Scientist: How does a binder grip helices whose small hydrophobic side chains lie among long, charged arginines? That is the problem at this site on a STAS domain-containing protein from Micromonosporaceae.

The target is: MTDQWVSFSKRGVAETVHLRGEIDLANAHDIGRAVVARTTLAEAVLIDLTAVSFLDSAGVRLLDLIVGDLDERGKPIRLVVGERGAARMTLQLCAFRNDLFAIDLDHAADELGG

The starting nanobody is: EVQLVESGGGVVQPGGSLRLSCAASGFTISDDNMYWYRQAAGIERELIASIDFNGITDYVDSVKGRFTISRDNSENTMYLQMNSLRAEDTGLYYCASDDFRYFLDGNGLYKYWGQGTLVTVSS

Predicted structure:
């Protein structure tokens, strides 16, 4: 069941996507389907990666696609990676857009809500 | 071959109702995210309702409480029940689904689109 790896909440004006565990080829497709559907009407999106323990190339591709979708719609997005999380390490090694990084959900939500 | 075919559009008075259908072929609608968009003259196409592969629905504020998205998996058909129609609901209505075939291959996320069905709300 997809809710093992992804759940959703609202924080301020943002739809918040909580990812957890290992995000890889085995689950990235299912996670992607759920995230795309739940963020289609969002005014802003937070991706909470603080509970992600492993992120491989399929996981990075998933995040890249979500970011690209929001960018095309002109909607703000932030990736909450914490200071020392596994997802932060992988995304930095991939030269992922570090301008989208945030340390915690509250600061990220304030940045998107203004 | 994937096809989405809308039907049920027409002319209706303000306050009236219409039910749009989106018949799908080439894939199973219960496995994918499905959407209704509308396009008024001179405006960009806008998403108005969605139903995900788990059956969770969402709506833009302007149609909440008036429009209901649903699907019948046995007929492979999605519906949009439109009640309390207003003049501003006039437009071309499209159904769409996500094309996940190339999602992780680096080709991005695309949608399949129908041809559209026209809804005109006028007195």
């Amino acid at each position: 069941m997809t809710d093992q790896w992804v759940s959703f909440s609202k924080r301020g004006v943002a739809e918040t996507v909580h990812l957890r565990g290992e995000i890889d080829l085995a689950n990235a497709h299912d996670i992607g389907r759920a995230v795309v559907a739940r963020t289609t009407l969002a005014e802003a999106v937070l991706i909470d990666l603080t509970a992600v323990s492993f992120l491989d190339s399929a996981g990075v591709r998933l995040l890249d696609l979500i970011v690209g979708d929001l960018d095309e719609r002109g909607k703000p997005i932030r990736l909450v990676v914490g200071e020392r999380g596994a997802a932060r390490m992988t995304l930095q090694l991939c030269a992922f857009r570090n301008d989208l990084f945030a340390i915690d959900l509250d600061h990220a939500a304030d940045e998107l809500g203004g | 071959e994937v096809q989405l075919v809308e039907s049920g559009g027409g002319v209706v008075q303000p306050g009236g109702s219409l039910r749009l259908s989106c018949a799908a072929s080439g894939f199973t609608i219960s496995d994918d995210n499905m959407y209704w968009y509308r396009q008024a003259a001179g405006i960009e196409r806008e998403l108005i309702a969605s139903i995900d592969f788990n059956g969770i629905t969402d709506y833009v504020d302007s149609v909440k409480g008036r429009f209901t998205i649903s699907r019948d998996n046995s007929e492979n058909t999605m519906y949009l029940q439109m009640n309390s129609l207003r003049a501003e609901d006039t437009g071309l209505y499209y159904c769409a689904s996500d094309d996940f075939r190339y999602f992780l291959d680096g080709n991005g996320l695309y949608k399949y689109w129908g041809q559209g069905t026209l809804v005109t709300v006028s007195s």

Colleague: Every structure and outcome here expresses a computational prediction, with no laboratory measurement behind it. Numbering runs sequentially along each chain, without an antibody scheme. Each variant mutates the binder, building on the running best and being compared with it.

Scientist: In CDR3, Leu104 rests against the target's Ala28. What does L104F do?

Colleague: It is predicted to boost binding and becomes the running best. Phe104 meets target His29, and its backbone hydrogen-bonds to Arg61. Contacts also change elsewhere, including a new hydrogen bond from binder Asn54 to target Thr2, so the benefit may extend beyond the ring.

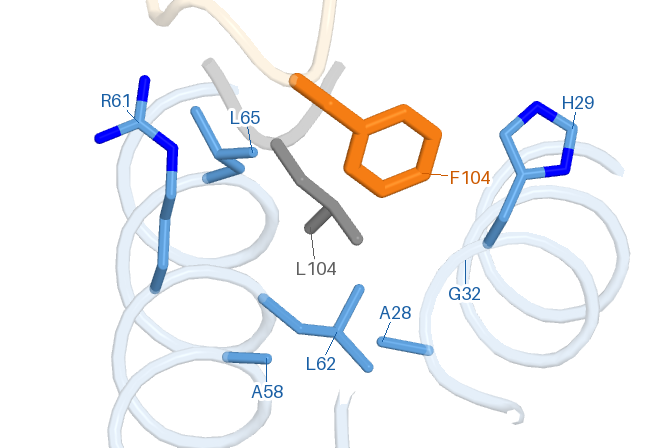
L104F near target Ala28, His29 and Arg61, with the old side chain gray, the new one orange and target residues blue. In every panel, a dashed line is a polar contact in that particular model; a bond that most other predictions lack is treated as absent in the text.

Scientist: Asp58 in CDR2 only grazes target Arg38. How does D58K fare?

Colleague: Computed binding goes down, and no reliable pose emerges. In this setting, a positive charge near the arginine may be unwelcome.

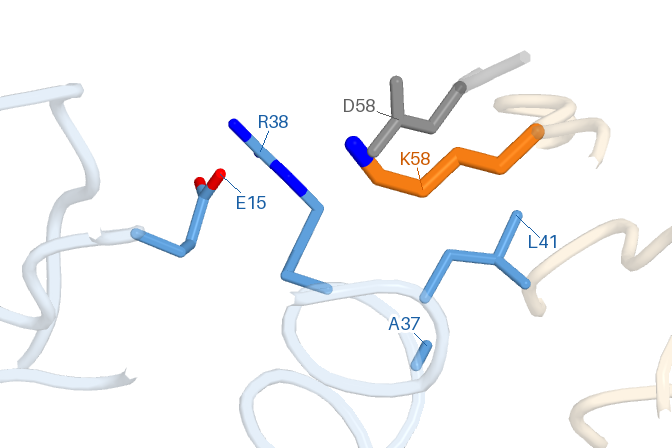
D58K beside target Ala37, Arg38 and Leu41.

Scientist: Gly106 in CDR3 brushes target Arg61 and Leu65. What about G106E?

Colleague: The modelled interface deteriorates. Glu106 makes a backbone hydrogen bond to target Arg61, while binder Phe104 loses its own. No salt bridge appears, so the acid may rearrange the loop for little return.

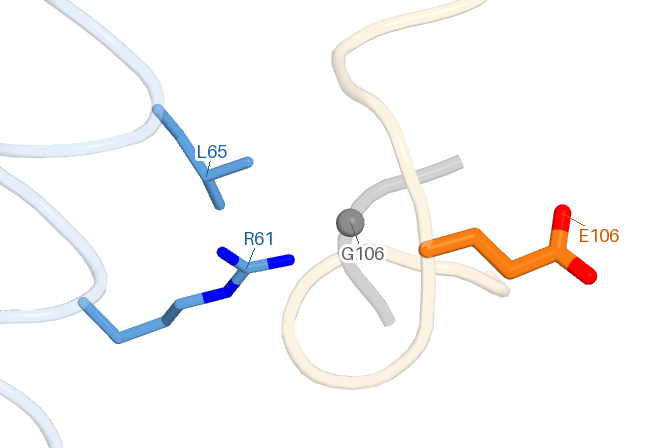
G106E with target Arg61 and Leu65.

Scientist: And the shorter acid, G106D, in place of that same glycine?

Colleague: It is predicted to diminish binding. Asp106 hardly reaches target Arg61, and binder Phe104 trades target His29 for Leu25 and Ala58. Both acids suggest that glycine's small size or flexibility suits this loop.

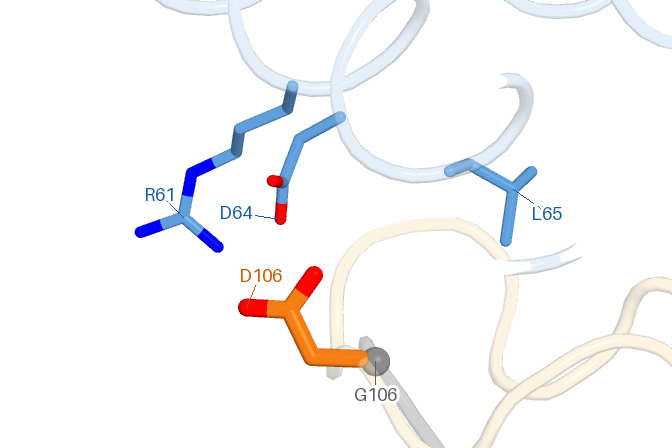
G106D near target Arg61, Asp64 and Leu65.

Scientist: Suppose we combine Y35F, F53Y and L109I. On the target, CDR1's Tyr35 skims Val36, Ala37 and Thr40; CDR2's Phe53 lies against Asp30, Arg33 and Ala34; and CDR3's Leu109 meets Val36.

Colleague: Computed binding goes down sharply, leaving no dependable pose. Removing a hydroxyl, adding another and moving a branch look conservative, but together they are costly. The blame cannot be divided among them.

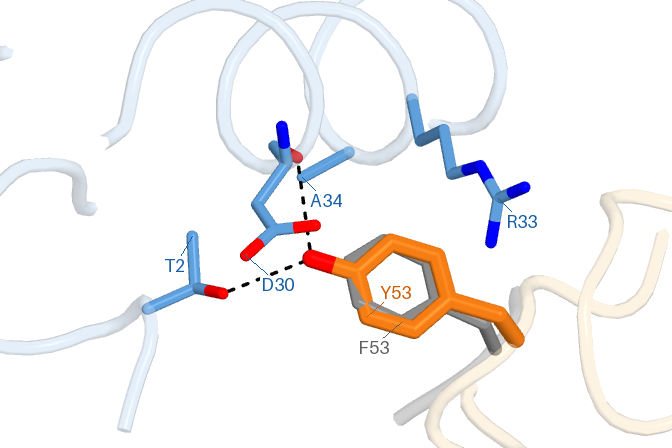
F53Y among target Asp30, Arg33 and Ala34.

Scientist: What about I56V, F100I and D105I? Ile56 in CDR2 grazes target Arg38. In CDR3, Phe100 covers target Arg33 and Val36, and Asp105 brushes Arg61.

Colleague: The modelled interface deteriorates greatly, and the binder cannot be placed with confidence. Losing the broad ring at 100 is a plausible cause, though this variant does not isolate it.

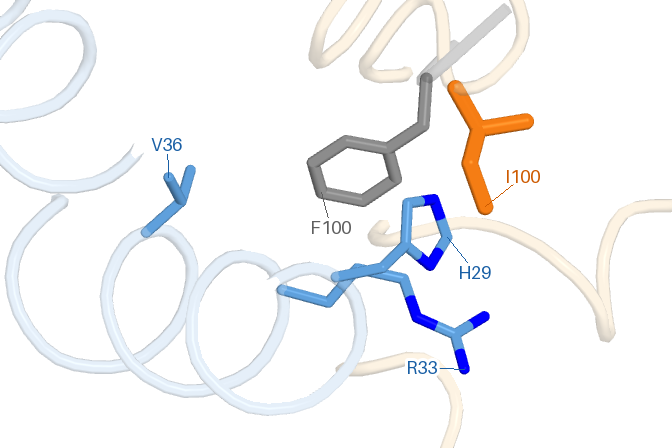
F100I beside target His29, Arg33 and Val36.

Scientist: Now take N33I, I56D and F104L. Binder Asn33, in CDR1, hydrogen-bonds to the backbone of target Arg33 and touches Ala37. Ile56 grazes target Arg38, while Phe104 contacts target His29 and Arg61.

Colleague: Computed binding goes up, and all three carry forward in the running best. The pose shifts. Ile33 nestles against target Val36 and Ala37, Asp56 has no consistent partner, and the restored Leu104 touches target Ala28 and His29 while keeping the backbone bond to Arg61. Binder Phe100 also regains a backbone bond to target His29. Matching isoleucine to a nonpolar patch may help, but no single mutation can claim the credit.

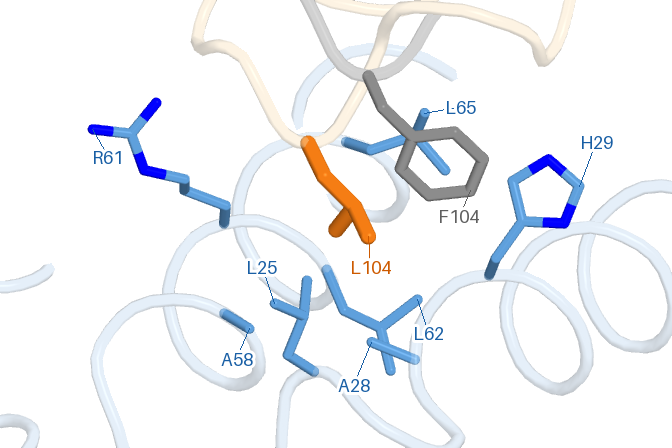
F104L near target Ala28, His29 and Arg61.

Scientist: Phe53 now lies against target Arg33 and Ala37. What happens with F53D?

Colleague: It is predicted to diminish binding. Asp53 forms a salt bridge with target Arg33, but the ring's packing disappears, as does binder Asp31's backbone bond to that arginine. The charge pair apparently cannot repay those losses.

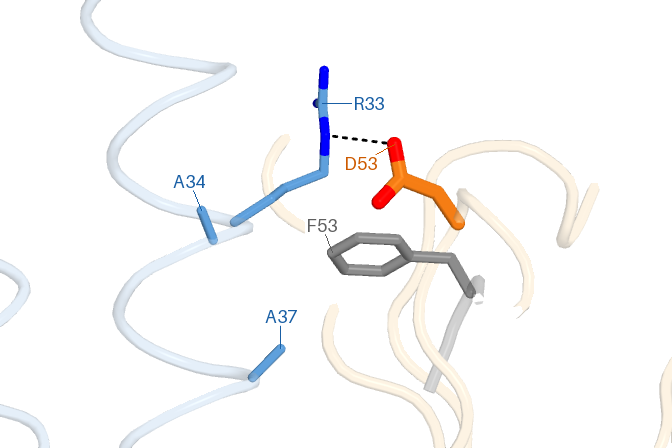
F53D with target Arg33, Ala34 and Ala37.

Scientist: Phe100 covers target Arg33 and Val36, with its backbone bonded to His29. How about F100T?

Colleague: Computed binding goes down. Thr100 keeps the backbone bond, and both touches and hydrogen-bonds to target Arg33, but loses Val36. A small polar group probably replaces too little of the ring's surface.

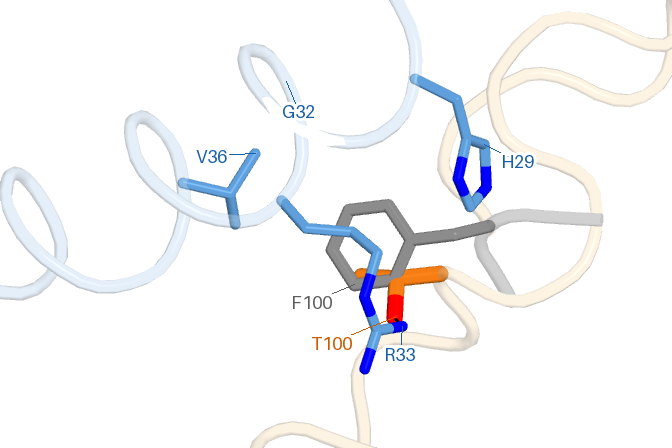
F100T near target His29, Arg33 and Val36.

Scientist: Phe103 in CDR3 sits against target His29, Leu62 and Leu65. What does F103W give?

Colleague: The modelled interface deteriorates. Trp103 keeps both target leucines and exchanges His29 for Gly32, while binder Leu109 loses target Leu65. The bigger ring may crowd its neighbor.

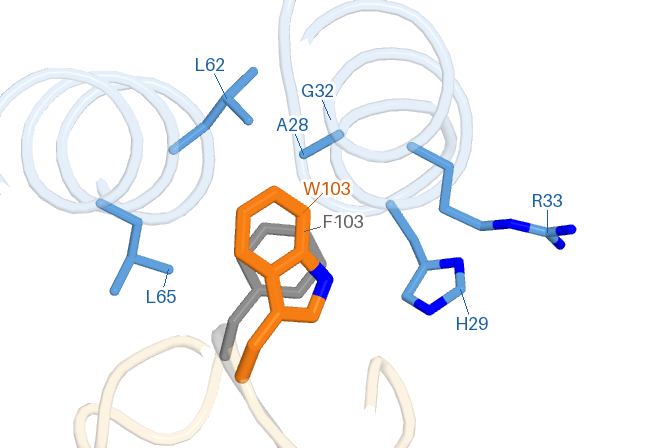
F103W among target His29, Gly32, Leu62 and Leu65.

Scientist: And F103W together with I33T and N54D? Phe103 starts with those same partners, Ile33 touches target Val36 and Ala37, and CDR2's Asn54 has no lasting contact.

Colleague: That combination is predicted to diminish binding severely. Thr33 keeps only target Ala37, Asp54 stays unengaged, and Trp103 meets target Gly32, Val36, Leu62 and Leu65. A new salt bridge from binder Asp32 to target Arg33 does not rescue it. Reduced nonpolar packing at binder position 33 may add to tryptophan's cost, though N54D could contribute.

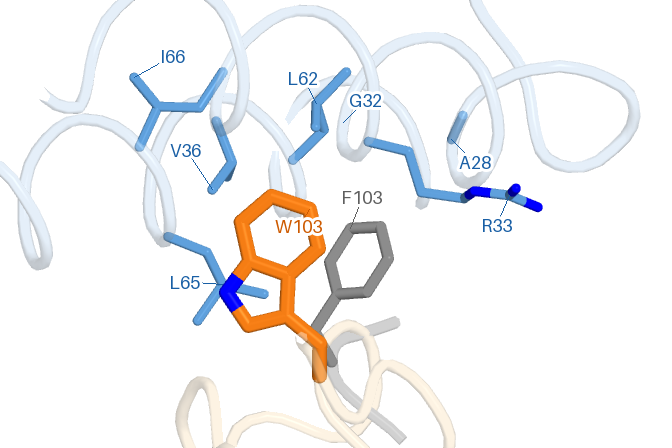
F103W with target Gly32, Val36, Leu62 and Leu65.

Scientist: Consider I33Q, D52V and F100S. Ile33 and CDR2's Asp52 both touch target Ala37, Ile33 also meets target Val36, and Phe100 contacts target His29, Arg33 and Val36.

Colleague: Computed binding drops steeply, with no trustworthy pose to inspect. Making both Ile33 and Phe100 polar may strip hydrophobic cover from the target helix, but the individual effects are unresolved.

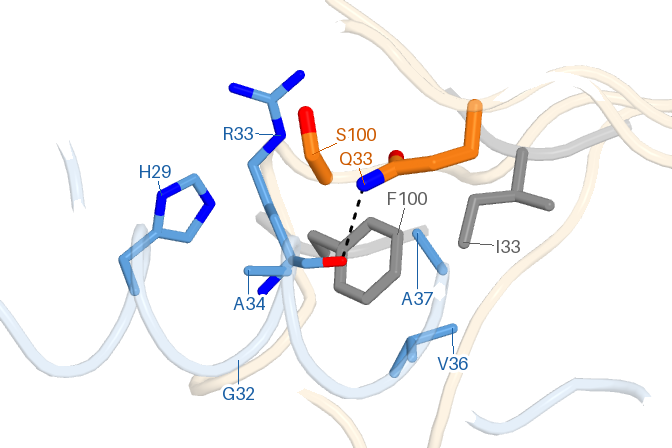
F100S and I33Q near target His29, Arg33, Val36 and Ala37.

Scientist: In the current running best, Asp58 rests on target Leu41. What does D58K do here?

Colleague: The modelled interface improves, making this the running best. Lys58 still rests on Leu41, so the contacts do not explain the gain. The same mutation was unfavorable earlier; perhaps the shifted pose or the binder's nearby Asp56 now accommodates the positive charge.

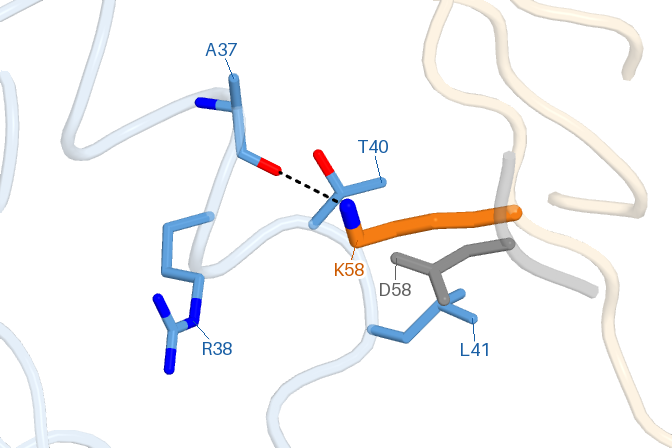
D58K beside target Arg38, Thr40 and Leu41.

Scientist: What of I33L, K58Y and D105Q? Ile33 meets target Val36 and Ala37, Lys58 meets target Leu41, and Asp105 just reaches target Arg61.

Colleague: Computed binding goes far down. Leu33 keeps both partners, Tyr58 only skims target Ala37 and Leu41, and Gln105 has no stable contact. Binder Phe53 also loses target Ala37. Looser CDR2 packing may be responsible, though it cannot be traced to one mutation.

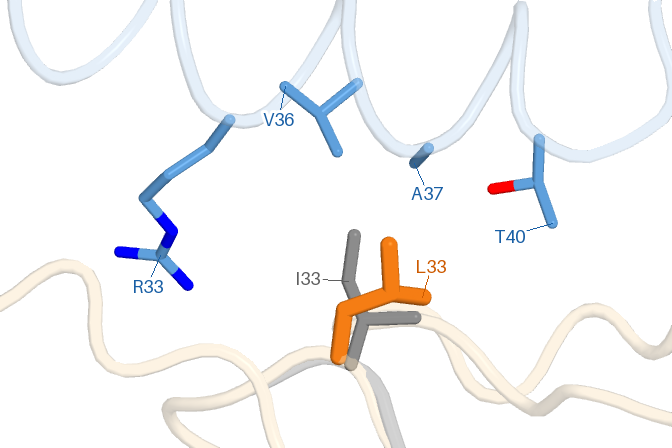
I33L near target Val36 and Ala37.

Scientist: And K58R alone, at that contact with target Leu41?

Colleague: Predicted binding is essentially unchanged, so lysine stays. Arg58 keeps target Leu41 and hydrogen-bonds to the backbone of Ala37, but approaches the positively charged Arg38. Attraction and repulsion may roughly cancel.

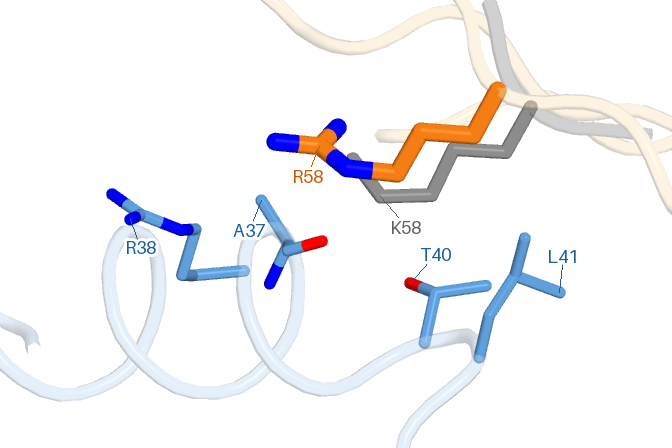
K58R with target Ala37, Arg38 and Leu41.

Scientist: Phe100 now lies across target His29, Arg33 and Val36. How does F100T fare in this background?

Colleague: The modelled interface deteriorates. Thr100 keeps the backbone bond to target His29, hydrogen-bonds to Arg33, and touches Arg33 and Val36. However, packing against His29 is lost from binder positions 100 and 103, and Leu109 loses target Leu65. The ring may help seat the wider loop.

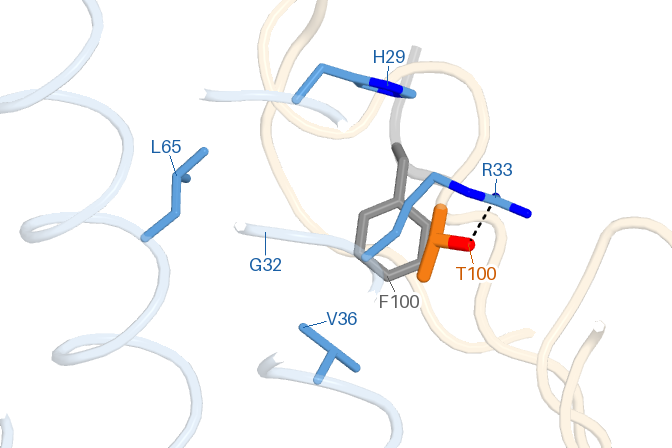
F100T among target His29, Arg33, Val36 and Leu65.

Scientist: Asp105 makes only glancing contact with target Arg61. What about D105E?

Colleague: Computed binding holds about level, and aspartate stays. Glu105 also just brushes the arginine, so the extra length seems to add little.

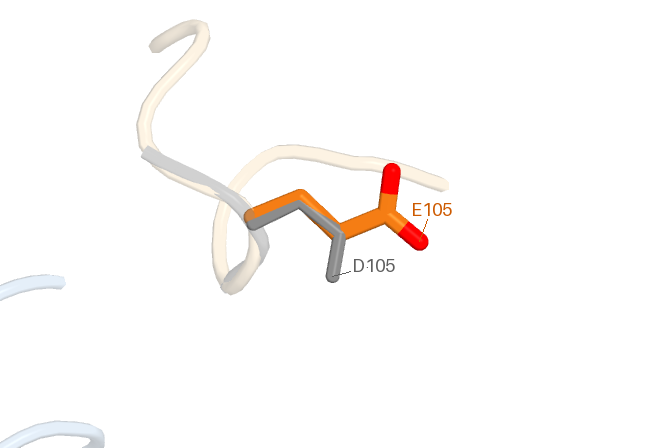
D105E, with no target residue close enough to be drawn.

Scientist: Leu104 touches target His29 and Ala58, and its backbone bonds to Arg61. What follows from L104E?

Colleague: It is predicted to diminish binding. Glu104 holds no steady contact, even with the arginine. This spot probably prefers a nonpolar side chain, since a carboxylate is costly to remove from water.

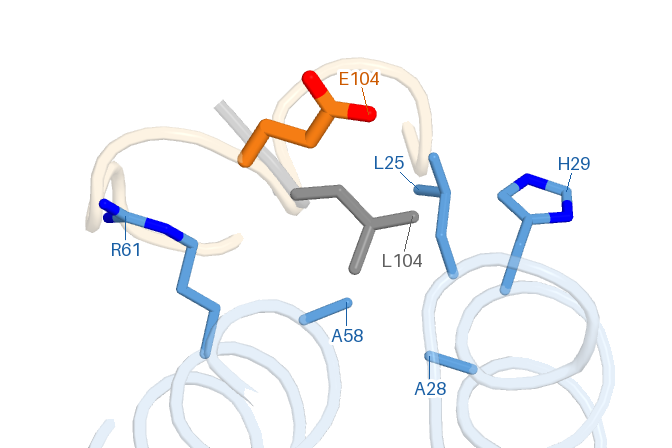
L104E near target His29, Ala58 and Arg61.

Scientist: Tyr35 leans on target Thr40. How does Y35I do?

Colleague: The modelled interface deteriorates markedly. Ile35 finds no lasting partner, and binder Leu109 loses target Val36. Isoleucine likely lacks the ring's reach and its support for neighboring packing.

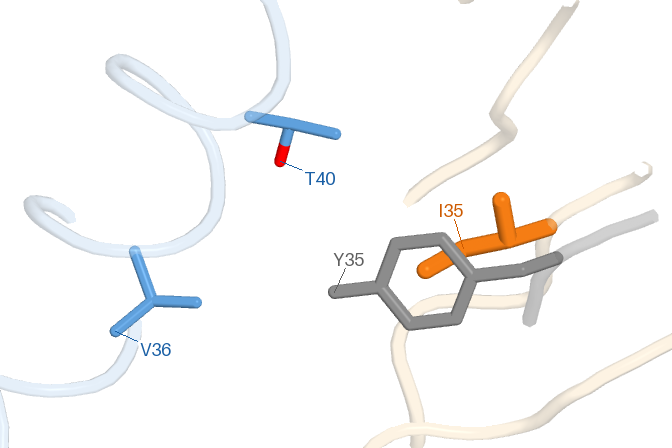
Y35I beside target Val36 and Thr40.

Scientist: Which design is best overall?

Colleague: The one carrying N33I, I56D and D58K, with Leu104 as at the start. Its predicted binding is far better than the starting nanobody's, and confidence in the modelled interface is moderate.

Its sequence is: EVQLVESGGGVVQPGGSLRLSCAASGFTISDDIMYWYRQAAGIERELIASIDFNGDTKYVDSVKGRFTISRDNSENTMYLQMNSLRAEDTGLYYCASDDFRYFLDGNGLYKYWGQGTLVTVSS

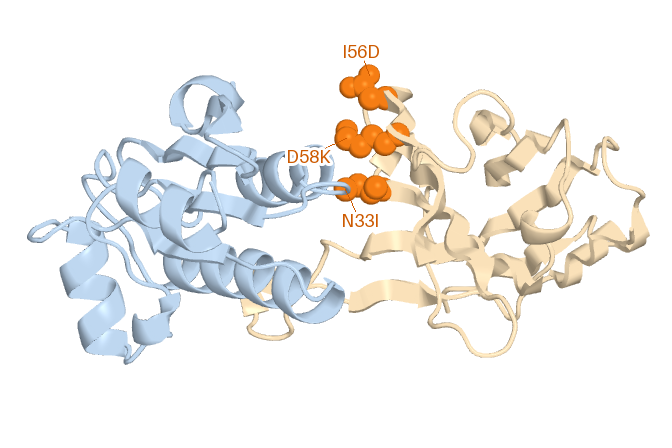
The whole final complex, with the target pale blue, the binder pale orange and side chains that differ from the start as orange spheres.

Scientist: So what does this target want from a binder?

Colleague: The predictions favor hydrophobic cover along the target stretch from His29 to Thr40: aromatic rings at binder positions 35, 53 and 100, and probably isoleucine at 33, which only changes alongside other mutations. Toward target Ala58, Leu62 and Leu65, they favor phenylalanine over tryptophan at binder 103 and a nonpolar residue at 104, with Gly106 and Leu109 retained. Backbone hydrogen bonds join binder Asp31, Phe100 and Leu104 to target Arg33, His29 and Arg61, respectively. Lysine or arginine suits binder position 58 beside target Leu41, though lysine's advantage depends on the surrounding sequence.

They disfavor replacing the rings at 35, 53 or 100 with smaller side chains, and placing acids at 53, 104 or 106 despite the nearby target arginines. In these models, a new salt bridge or hydrogen bond does not make up for lost aromatic packing.